The starting design is a 75-residue minibinder modelled against a largely helical surface of a bacterial YciI family protein.

Starting design: GVKEVETYYDFVKYVDEEFPDYELLLFDWGNFIFDSDDDDNTITVTEIIKHNGKYYKIYWYKSPKEGLMYIYELN

Target: MKYVCLGYIEEKKWETMSASGRNDFIDTCFAYDDVLRKEGRFIGGEALQSSRNAVTLQWKNGKVSITEGPYAETKEQLGGILILEARDLNHAIQLMSKHPGVKAGPFEIRPAEDLTGMILDSERRRSERGNEPERSGT

Modelled complex:
Amino acid sequence: MKYVCLGYIEEKKWETMSASGRNDFIDTCFAYDDVLRKEGRFIGGEALQSSRNAVTLQWKNGKVSITEGPYAETKEQLGGILILEARDLNHAIQLMSKHPGVKAGPFEIRPAEDLTGMILDSERRRSERGNEPERSGT
Amino acid sequence: GVKEVETYYDFVKYVDEEFPDYELLLFDWGNFIFDSDDDDNTITVTEIIKHNGKYYKIYWYKSPKEGLMYIYELN
Repeated sequence: MKYVCLGYIEEKKWETMSASGRNDFIDTCFAYDDVLRKEGRFIGGEALQSSRNAVTLQWKNGKVSITEGPYAETKEQLGGILILEARDLNHAIQLMSKHPGVKAGPFEIRPAEDLTGMILDSERRRSERGNEPERSGT
Repeated sequence: GVKEVETYYDFVKYVDEEFPDYELLLFDWGNFIFDSDDDDNTITVTEIIKHNGKYYKIYWYKSPKEGLMYIYELN
């Protein structure tokens, strides 16, 4: 099953690290990511730029409103995501506990929704609309 | 016993291969960049696991000169 791991970081703390400390942290993180890849546990991951580079879109007053910056202005901001392949939540917790990122800030771990059934059902409905007259009701 | 283990990658792989399907009880990053007064010369990891009804303490020590892993069976 897929587990989404949301990593949060205090951006000022990261910005004040020494170059040596930052490189040791990065090297250890990438070493562990390589373990996860080798074992087929690493589905994907991204590190995010500063939240100052975010843009927030909202439906407001009948239109899309655009605001610079993150949606929530908090001390800790989303800094990255990791998507794990794990047997269950306990296994995902064990895998994530060994990631050096947990020393940088909290991680929130949730199972990903399996959308396969919904996607296939939707594709069937859209294909039937294109090939046959539209049905009334559902 | 004592084993030379130079990288975190090799440390994690060794534990996974030596103790397949172990239960993780504790994983603690010792001297490391956000918490350590000694982060400029060592990285340490302490791991406590349960495997086949036995408990082990696994310690990894990494300095610029060496990487060492210690495994202790706990009573």

Below, residues belong to the binder unless marked as the target's. On the first helix, Tyr8, Tyr9 and Val12 cover a patch around target Tyr32 and Val35, while Lys13 and Asp16 form salt bridges with target Glu39 and Lys98, respectively. The second strand lays Leu24, Phe27 and Trp29 along target Gln94, Lys98 and Pro100. The following loop, carrying Phe32, Ile33 and Phe34, reaches target Met17, Phe25 and Lys103. All structures and binding outcomes here are computational estimates, and none has been measured.

Problem: Tyr9, on the first helix, rests against target Asp34 and Val35. Would p.Tyr9Trp tighten or loosen the grip on the target?

Solution: Loosen it greatly, by prediction. The mutant has no reliable pose, so its contacts cannot be read. The larger indole may fit poorly against the target helix. The starting sequence remains the working design, the best so far and the base for the next mutant.

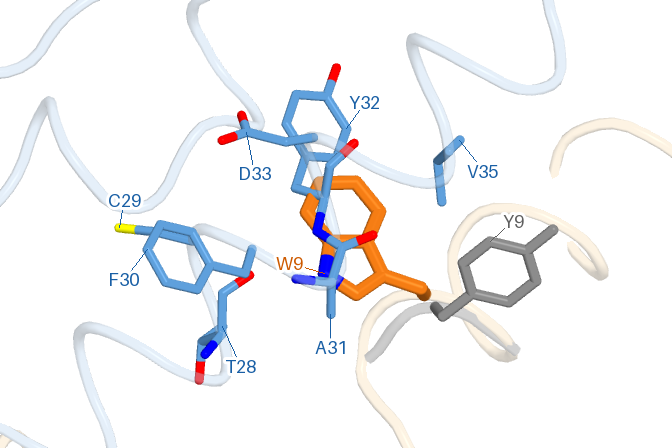
The p.Tyr9Trp mutant laid onto the earlier pose, with the old side chain gray, the new one orange and target residues, including Ala31, Tyr32 and Val35, blue. Dashes in these pictures mark polar contacts in a single prediction; the text counts only contacts that most of the models share.

Problem: In the loop, Ile33 touches target Phe25, and Phe34 touches target Lys13, Met17, Lys103 and Ala104. Does p.Ile33Met with p.Phe34Trp favour binding or disfavour it?

Solution: Favours it in the model, and this becomes the working design. Met33 shifts to target Asp24. Trp34 keeps the old contacts, adds target Trp14 and Phe25, and hydrogen-bonds to the backbone of target Lys103. A broader ring with an NH donor plausibly suits this site, although the two mutations are not separated.

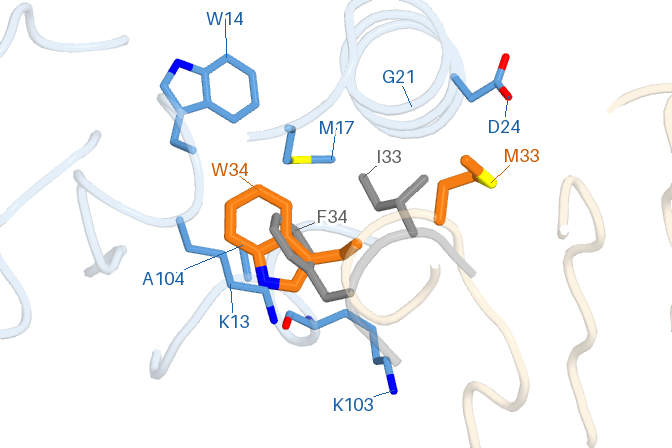
Mutations p.Ile33Met and p.Phe34Trp among target Trp14, Met17, Asp24 and Lys103.

Problem: Tyr9 now lies against target Ala31, Asp34 and Val35. If p.Tyr9Gly were adopted, would it be worth keeping?

Solution: No, predicted binding declines. Gly9 only grazes target Ala31 and Val35. Removing the ring probably leaves this patch uncovered, and glycine also tends to destabilise helices.

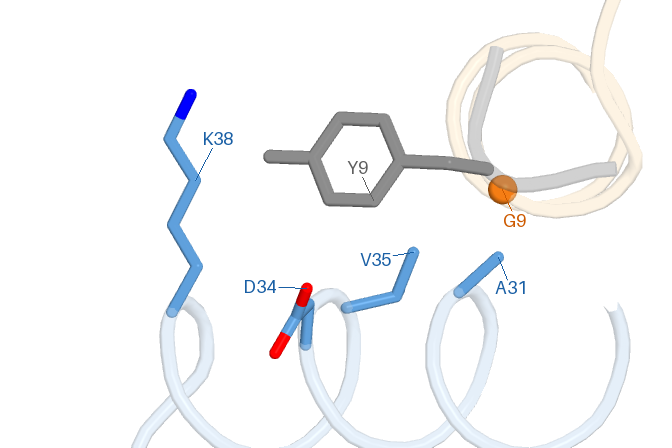
Mutation p.Tyr9Gly opposite target Ala31, Asp34, Val35 and Lys38.

Problem: Helix residue Tyr8 contacts target Thr28, Tyr32 and Pro100 and hydrogen-bonds to the backbone of target Lys98. Is the p.Tyr8Leu mutant worse at binding than the working design?

Solution: Yes, it is predicted to be worse. Leu8 sits on target Ala31, Tyr32 and Val35, without the hydrogen bond. Other contacts rearrange: Tyr9 trades target Asp34 for target Lys38, and Val12 leaves target Tyr32. Tyrosine's reach and hydroxyl may help hold the binder in register.

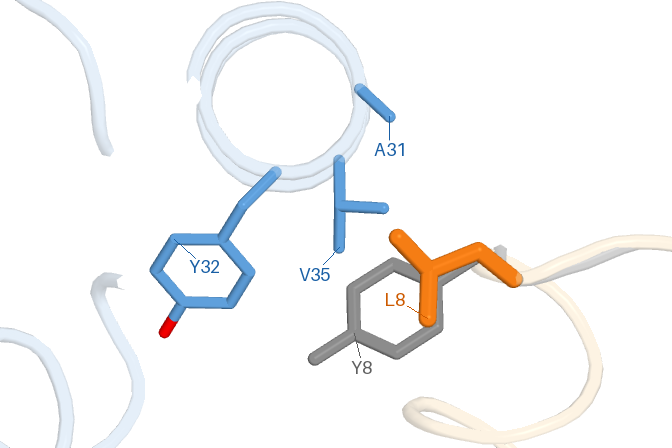
Mutation p.Tyr8Leu near target Ala31, Tyr32 and Val35, with the old binder laid onto the new pose.

Problem: Tyr9 covers target Ala31, Asp34 and Val35, while Glu47, on the third strand, brushes target Lys98. Would p.Tyr9Ile with p.Glu47Tyr tighten or loosen the grip?

Solution: Loosen it sharply, according to the model, which finds no dependable placement. Branched isoleucine may be a poor substitute for a flat ring, but either mutation could be responsible.

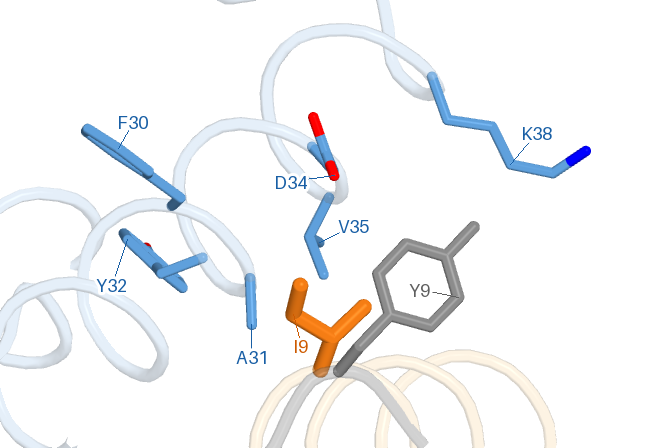
Mutation p.Tyr9Ile overlaid on the earlier pose, beside target Ala31, Asp34 and Val35.

Problem: Loop residue Phe32 meets target Phe25, Pro100 and Lys103. Does p.Phe32His favour binding or disfavour it?

Solution: Neither, the prediction suggests, so Phe32 stays. His32 still touches target Phe25 and Lys103, and it hydrogen-bonds to the backbone of target Pro100. The new bond may roughly offset the loss of nonpolar surface.

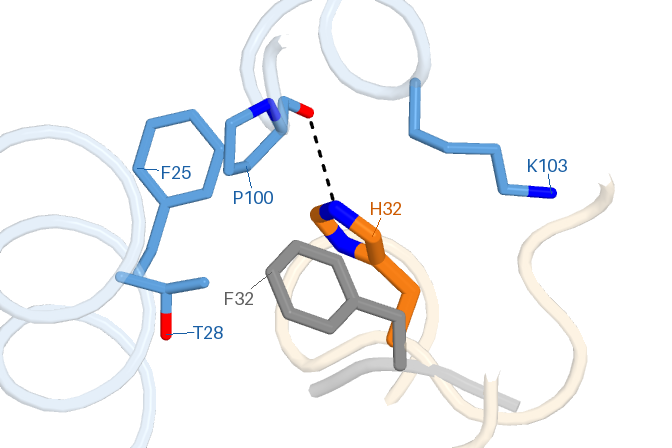
Mutation p.Phe32His amid target Phe25, Thr28, Pro100 and Lys103.

Problem: Phe32 touches target Phe25, Pro100 and Lys103, and Met33 touches target Asp24. Would p.Phe32Met with p.Met33Asp be worth keeping?

Solution: No, computed binding declines. Met32 retains only target Lys103, and Asp33 makes no lasting contact. Losing the ring and placing a negative charge near target Asp24 could both contribute.

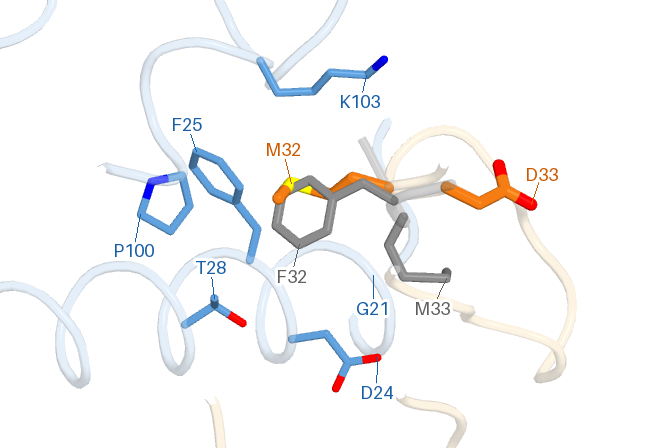
Mutations p.Phe32Met and p.Met33Asp near target Asp24, Phe25, Pro100 and Lys103.

Problem: The binder's Lys13 leans from the helix onto target Val35 and forms a salt bridge with target Glu39. Is the p.Lys13Ile mutant worse at binding than the working design?

Solution: No, it is predicted to be better, and it becomes the working design. Ile13 gives up the bridge but contacts target Val35 and Lys38, while Trp34 picks up target Ile9. Exposed salt bridges often contribute little, so nonpolar packing against valine and the lysine's hydrocarbon stem may be worth more.

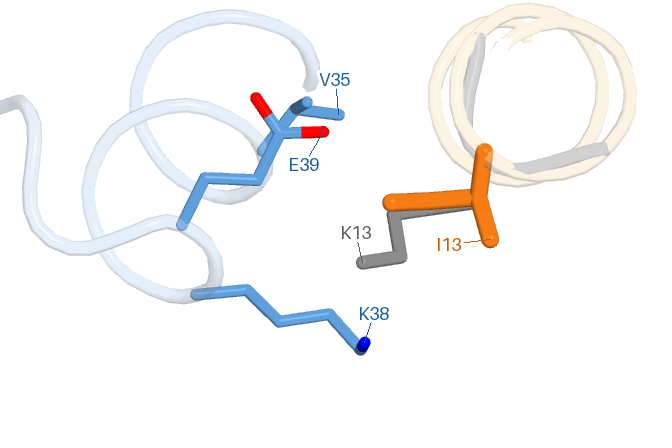
Mutation p.Lys13Ile facing target Val35, Lys38 and Glu39.

Problem: Tyr9 sits on target Asp34 and Val35, and strand residue Phe27 on target Lys98. Would p.Tyr9Leu with p.Phe27Asp tighten or loosen the grip?

Solution: Loosen it greatly in the prediction, with no trustworthy pose to inspect. Two aromatic rings leave the interface at once, which probably costs packing, though their shares are unknown.

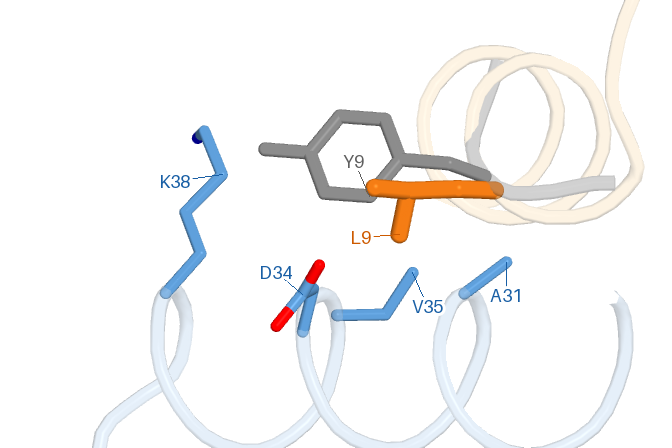
Mutation p.Tyr9Leu laid onto the earlier pose, near target Ala31, Asp34 and Val35.

Problem: Tyr9 contacts target Asp34 and Val35, and Glu47 just reaches target Lys98. Does p.Tyr9Gln with p.Glu47Arg favour binding or disfavour it?

Solution: Strongly disfavours it, as modelled, and the placement is too uncertain to give contacts. Flexible, polar glutamine may not replace the ring, and arginine could repel target Lys98. Neither idea is tested alone.

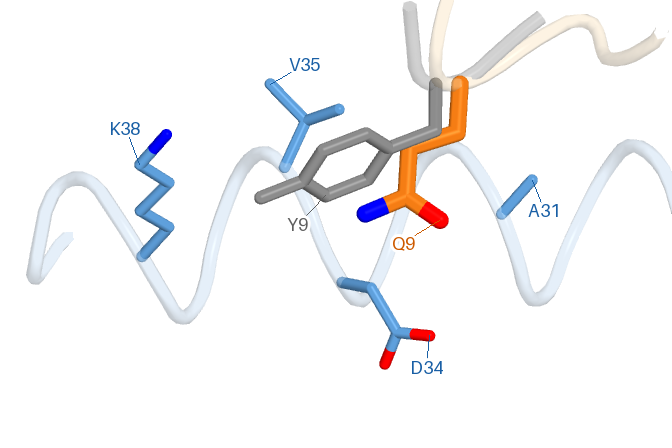
Mutation p.Tyr9Gln with target Ala31, Asp34, Val35 and Lys38.

Problem: Helix residue Glu17 skims target Lys38, and strand residue Leu24 rests on target Gln94. If p.Glu17Tyr and p.Leu24Ile were adopted, would they be worth keeping?

Solution: Not especially; predicted binding barely changes, and both are dropped. Tyr17 finds no stable partner. Ile24 touches target Gln94 and Lys98, with a backbone hydrogen bond to the former, and Asp35 forms a salt bridge with target Lys103. These added contacts bring no evident benefit.

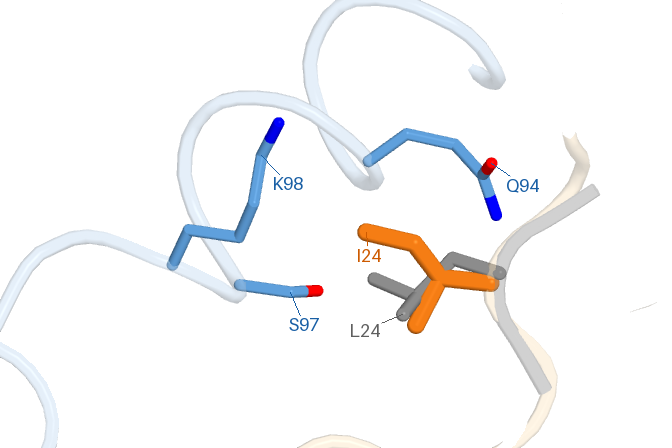
Mutation p.Leu24Ile alongside target Gln94, Ser97 and Lys98.

Problem: Tyr9 lies on target Asp34 and Val35, and Met33 on target Gly21 and Asp24. Is the mutant carrying p.Tyr9His and p.Met33Tyr worse at binding than the working design?

Solution: Yes, far worse by prediction. His9 touches target Ala31 and Val35, Tyr33 keeps only target Asp24, and Trp34 loses target Ile9. The smaller, more polar histidine may cover its patch less well, but these modest shifts do not explain so large a drop.

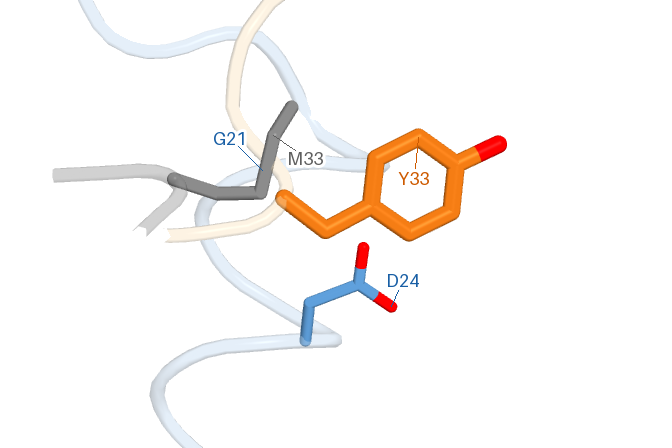
Mutation p.Met33Tyr next to target Gly21 and Asp24.

Problem: Strand residue Trp29 contacts target Thr28 and Pro100, with a backbone hydrogen bond to target Lys103. Loop residue Asp35 currently forms a salt bridge with target Lys13. Would p.Trp29Phe with p.Asp35Gln tighten or loosen the grip?

Solution: Likely neither, the model indicates, so the working design stands. Phe29 keeps the backbone bond and touches target Lys98, His99, Pro100 and Lys103. Gln35 has no regular partner, and Trp34 loses target Ile9 and Phe25. Gains and losses may cancel.

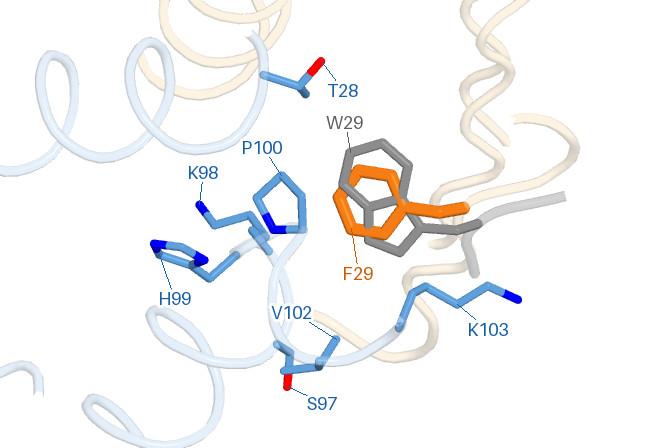
Mutation p.Trp29Phe near target Thr28, Lys98, His99, Pro100 and Lys103.

Problem: Tyr9 meets target Asp34 and Val35, while loop residue Ser36 has no consistent contact. Does p.Tyr9Thr with p.Ser36Tyr favour binding or disfavour it?

Solution: Disfavours it, as computed. Tyr36 reaches target Gly21 and Asp24, hydrogen-bonding to the latter, but Thr9 holds only target Val35. Val12, Ile13 and Trp29 lose target Val35, Lys38 and Thr28, respectively. A less well seated helix may outweigh whatever the loop gains.

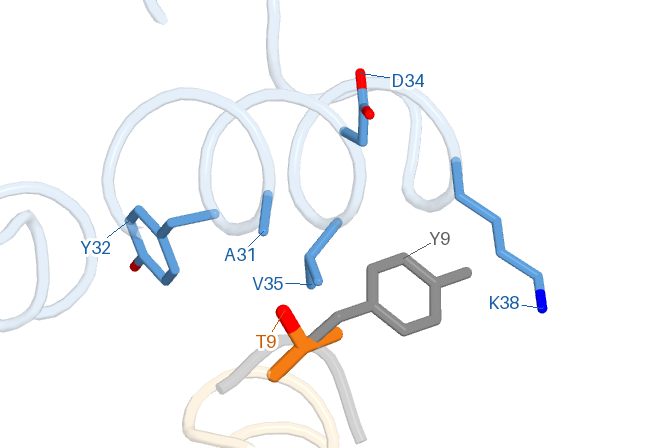
Mutation p.Tyr9Thr opposite target Ala31, Asp34, Val35 and Lys38.

Problem: Phe32 now touches target Phe25, Thr28, Pro100 and Lys103, and Met33 touches target Gly21 and Asp24. Would p.Phe32His with p.Met33Pro be worth keeping?

Solution: Yes, predicted binding improves, and both enter the working design. His32 contacts target Phe25, Pro100 and Lys103 and hydrogen-bonds to the backbone of target Pro100. Pro33 settles on target Asp24, Phe25 and Thr28. Trp34 gains a backbone hydrogen bond to target Lys13, and Asp35 a salt bridge with target Lys103. Since p.Phe32His alone is neutral in an earlier working design, the gain probably involves proline, which may stiffen the loop in a useful shape, perhaps with histidine's help.

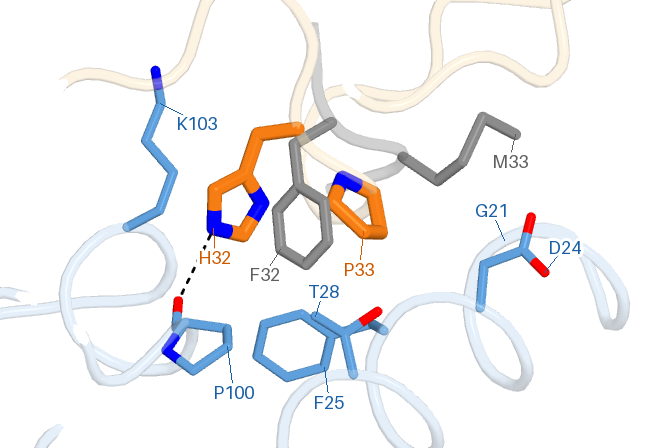
Mutations p.Phe32His and p.Met33Pro among target Asp24, Phe25, Thr28 and Pro100.

Problem: Leu24 rests on target Gln94, and loop residue Asn52 makes no lasting contact. Is the mutant carrying p.Leu24Met and p.Asn52Lys worse at binding than the working design?

Solution: No, it is modelled as equivalent and is not adopted. Met24 adds target Lys98, Ser36 hydrogen-bonds to target Asp24, and Lys52 remains unengaged. Position 24 seems tolerant of similarly sized nonpolar side chains.

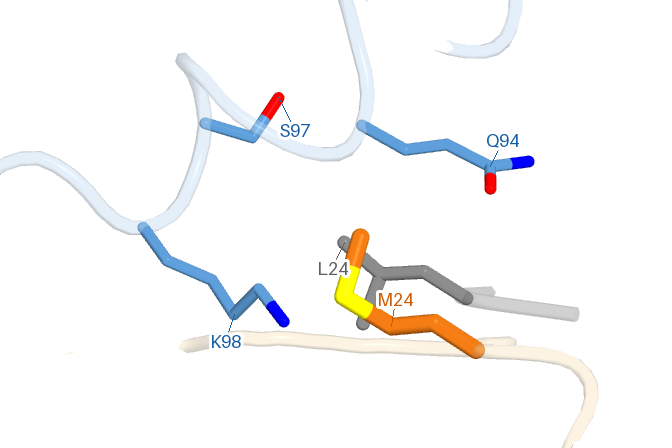
Mutation p.Leu24Met beside target Gln94, Ser97 and Lys98.

Problem: Loop residue Glu6 has no stable target partner, and Leu24 touches target Gln94. Would p.Glu6Lys with p.Leu24Met tighten or loosen the grip?

Solution: Neither is expected, so the working design stays. Met24 again spans target Gln94 and Lys98, while Lys6 finds no partner. Methionine's extra contact apparently adds little.

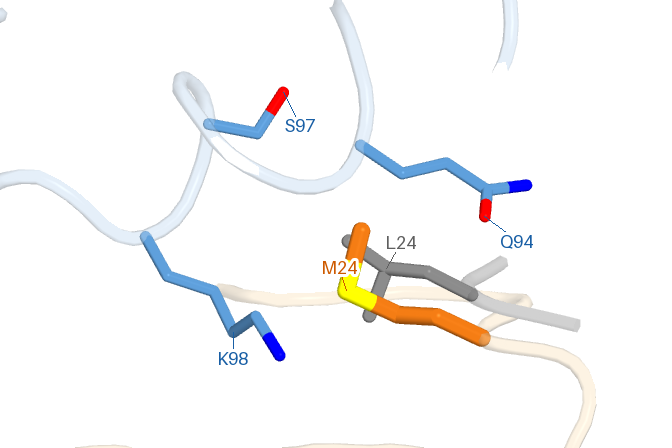
Mutation p.Leu24Met with target Gln94, Ser97 and Lys98.

Problem: Strand residue Glu23 grazes target Gln94. Trp34 nestles among target Ile9, Lys13, Trp14, Met17, Phe25, Lys103 and Ala104, with a backbone hydrogen bond to target Lys13. Does p.Glu23Asp with p.Trp34Phe favour binding or disfavour it?

Solution: Disfavours it heavily in the prediction. Asp23 remains marginal, whereas Phe34 loses target Trp14 and Lys103 along with the hydrogen bond. The smaller ring probably underfills the site, in keeping with the earlier gain when Trp34 is introduced, though a role for p.Glu23Asp cannot be excluded.

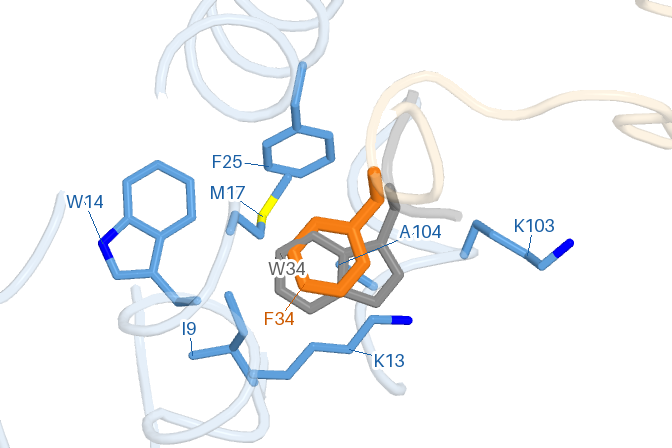
Mutation p.Trp34Phe among target Ile9, Lys13, Trp14, Met17, Phe25 and Lys103.

Problem: Glu6, in the loop before the first helix, makes no sustained contact with the target. If p.Glu6Lys alone were adopted, would it be worth keeping?

Solution: Not especially; computed binding barely changes, and Glu6 stays. Lys6 is equally unengaged, which is probably why reversing the charge matters so little.

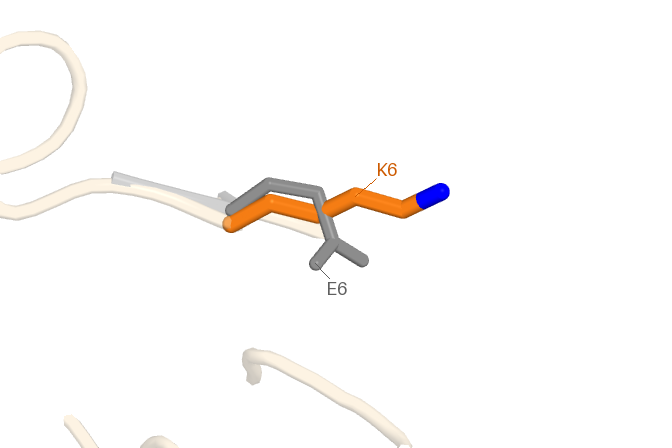
Mutation p.Glu6Lys, with no target residue near enough to draw.

The best design overall carries p.Lys13Ile, p.Phe32His, p.Ile33Pro and p.Phe34Trp relative to the start. It is predicted to bind far better than the starting design, and its interface is modelled with confidence.

Final design: GVKEVETYYDFVIYVDEEFPDYELLLFDWGNHPWDSDDDDNTITVTEIIKHNGKYYKIYWYKSPKEGLMYIYELN

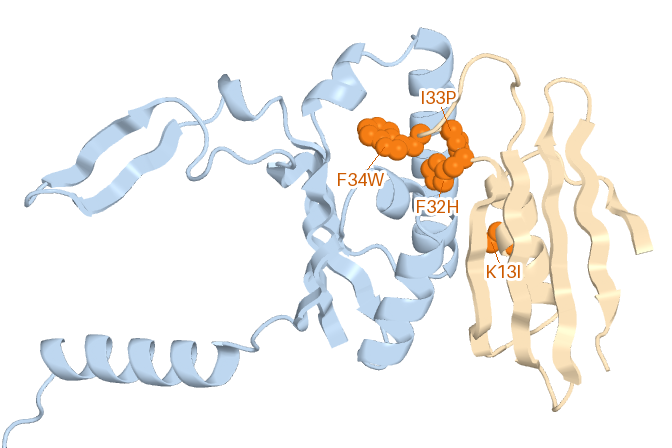
The final complex, with the target pale blue, the binder pale orange and the side chains that differ from the start as orange spheres.

Against this target, the predictions favour a binder anchored by aromatic side chains in two places. On the helix, they favour Tyr8 reaching target Tyr32, Pro100 and the backbone of target Lys98, and Tyr9 lying over target Asp34 and Val35. Val12 accompanies them, and nonpolar Ile13 is preferred to a salt-bridging lysine. In the loop, they favour the broad ring of Trp34 among target Trp14, Met17, Phe25 and Lys103, preceded by His32 and Pro33 against target Phe25, although these preferences rest on paired mutations.

The modelled strand appears more forgiving, accepting medium-sized nonpolar residues at position 24 and either tryptophan or phenylalanine at 29. The predictions argue against leucine at 8, the pairing of Met32 with Asp33 and, probably, a smaller ring at 34. Most consistently, they argue against replacing Tyr9: every mutant that does so, alone or with another mutation, has weaker predicted binding.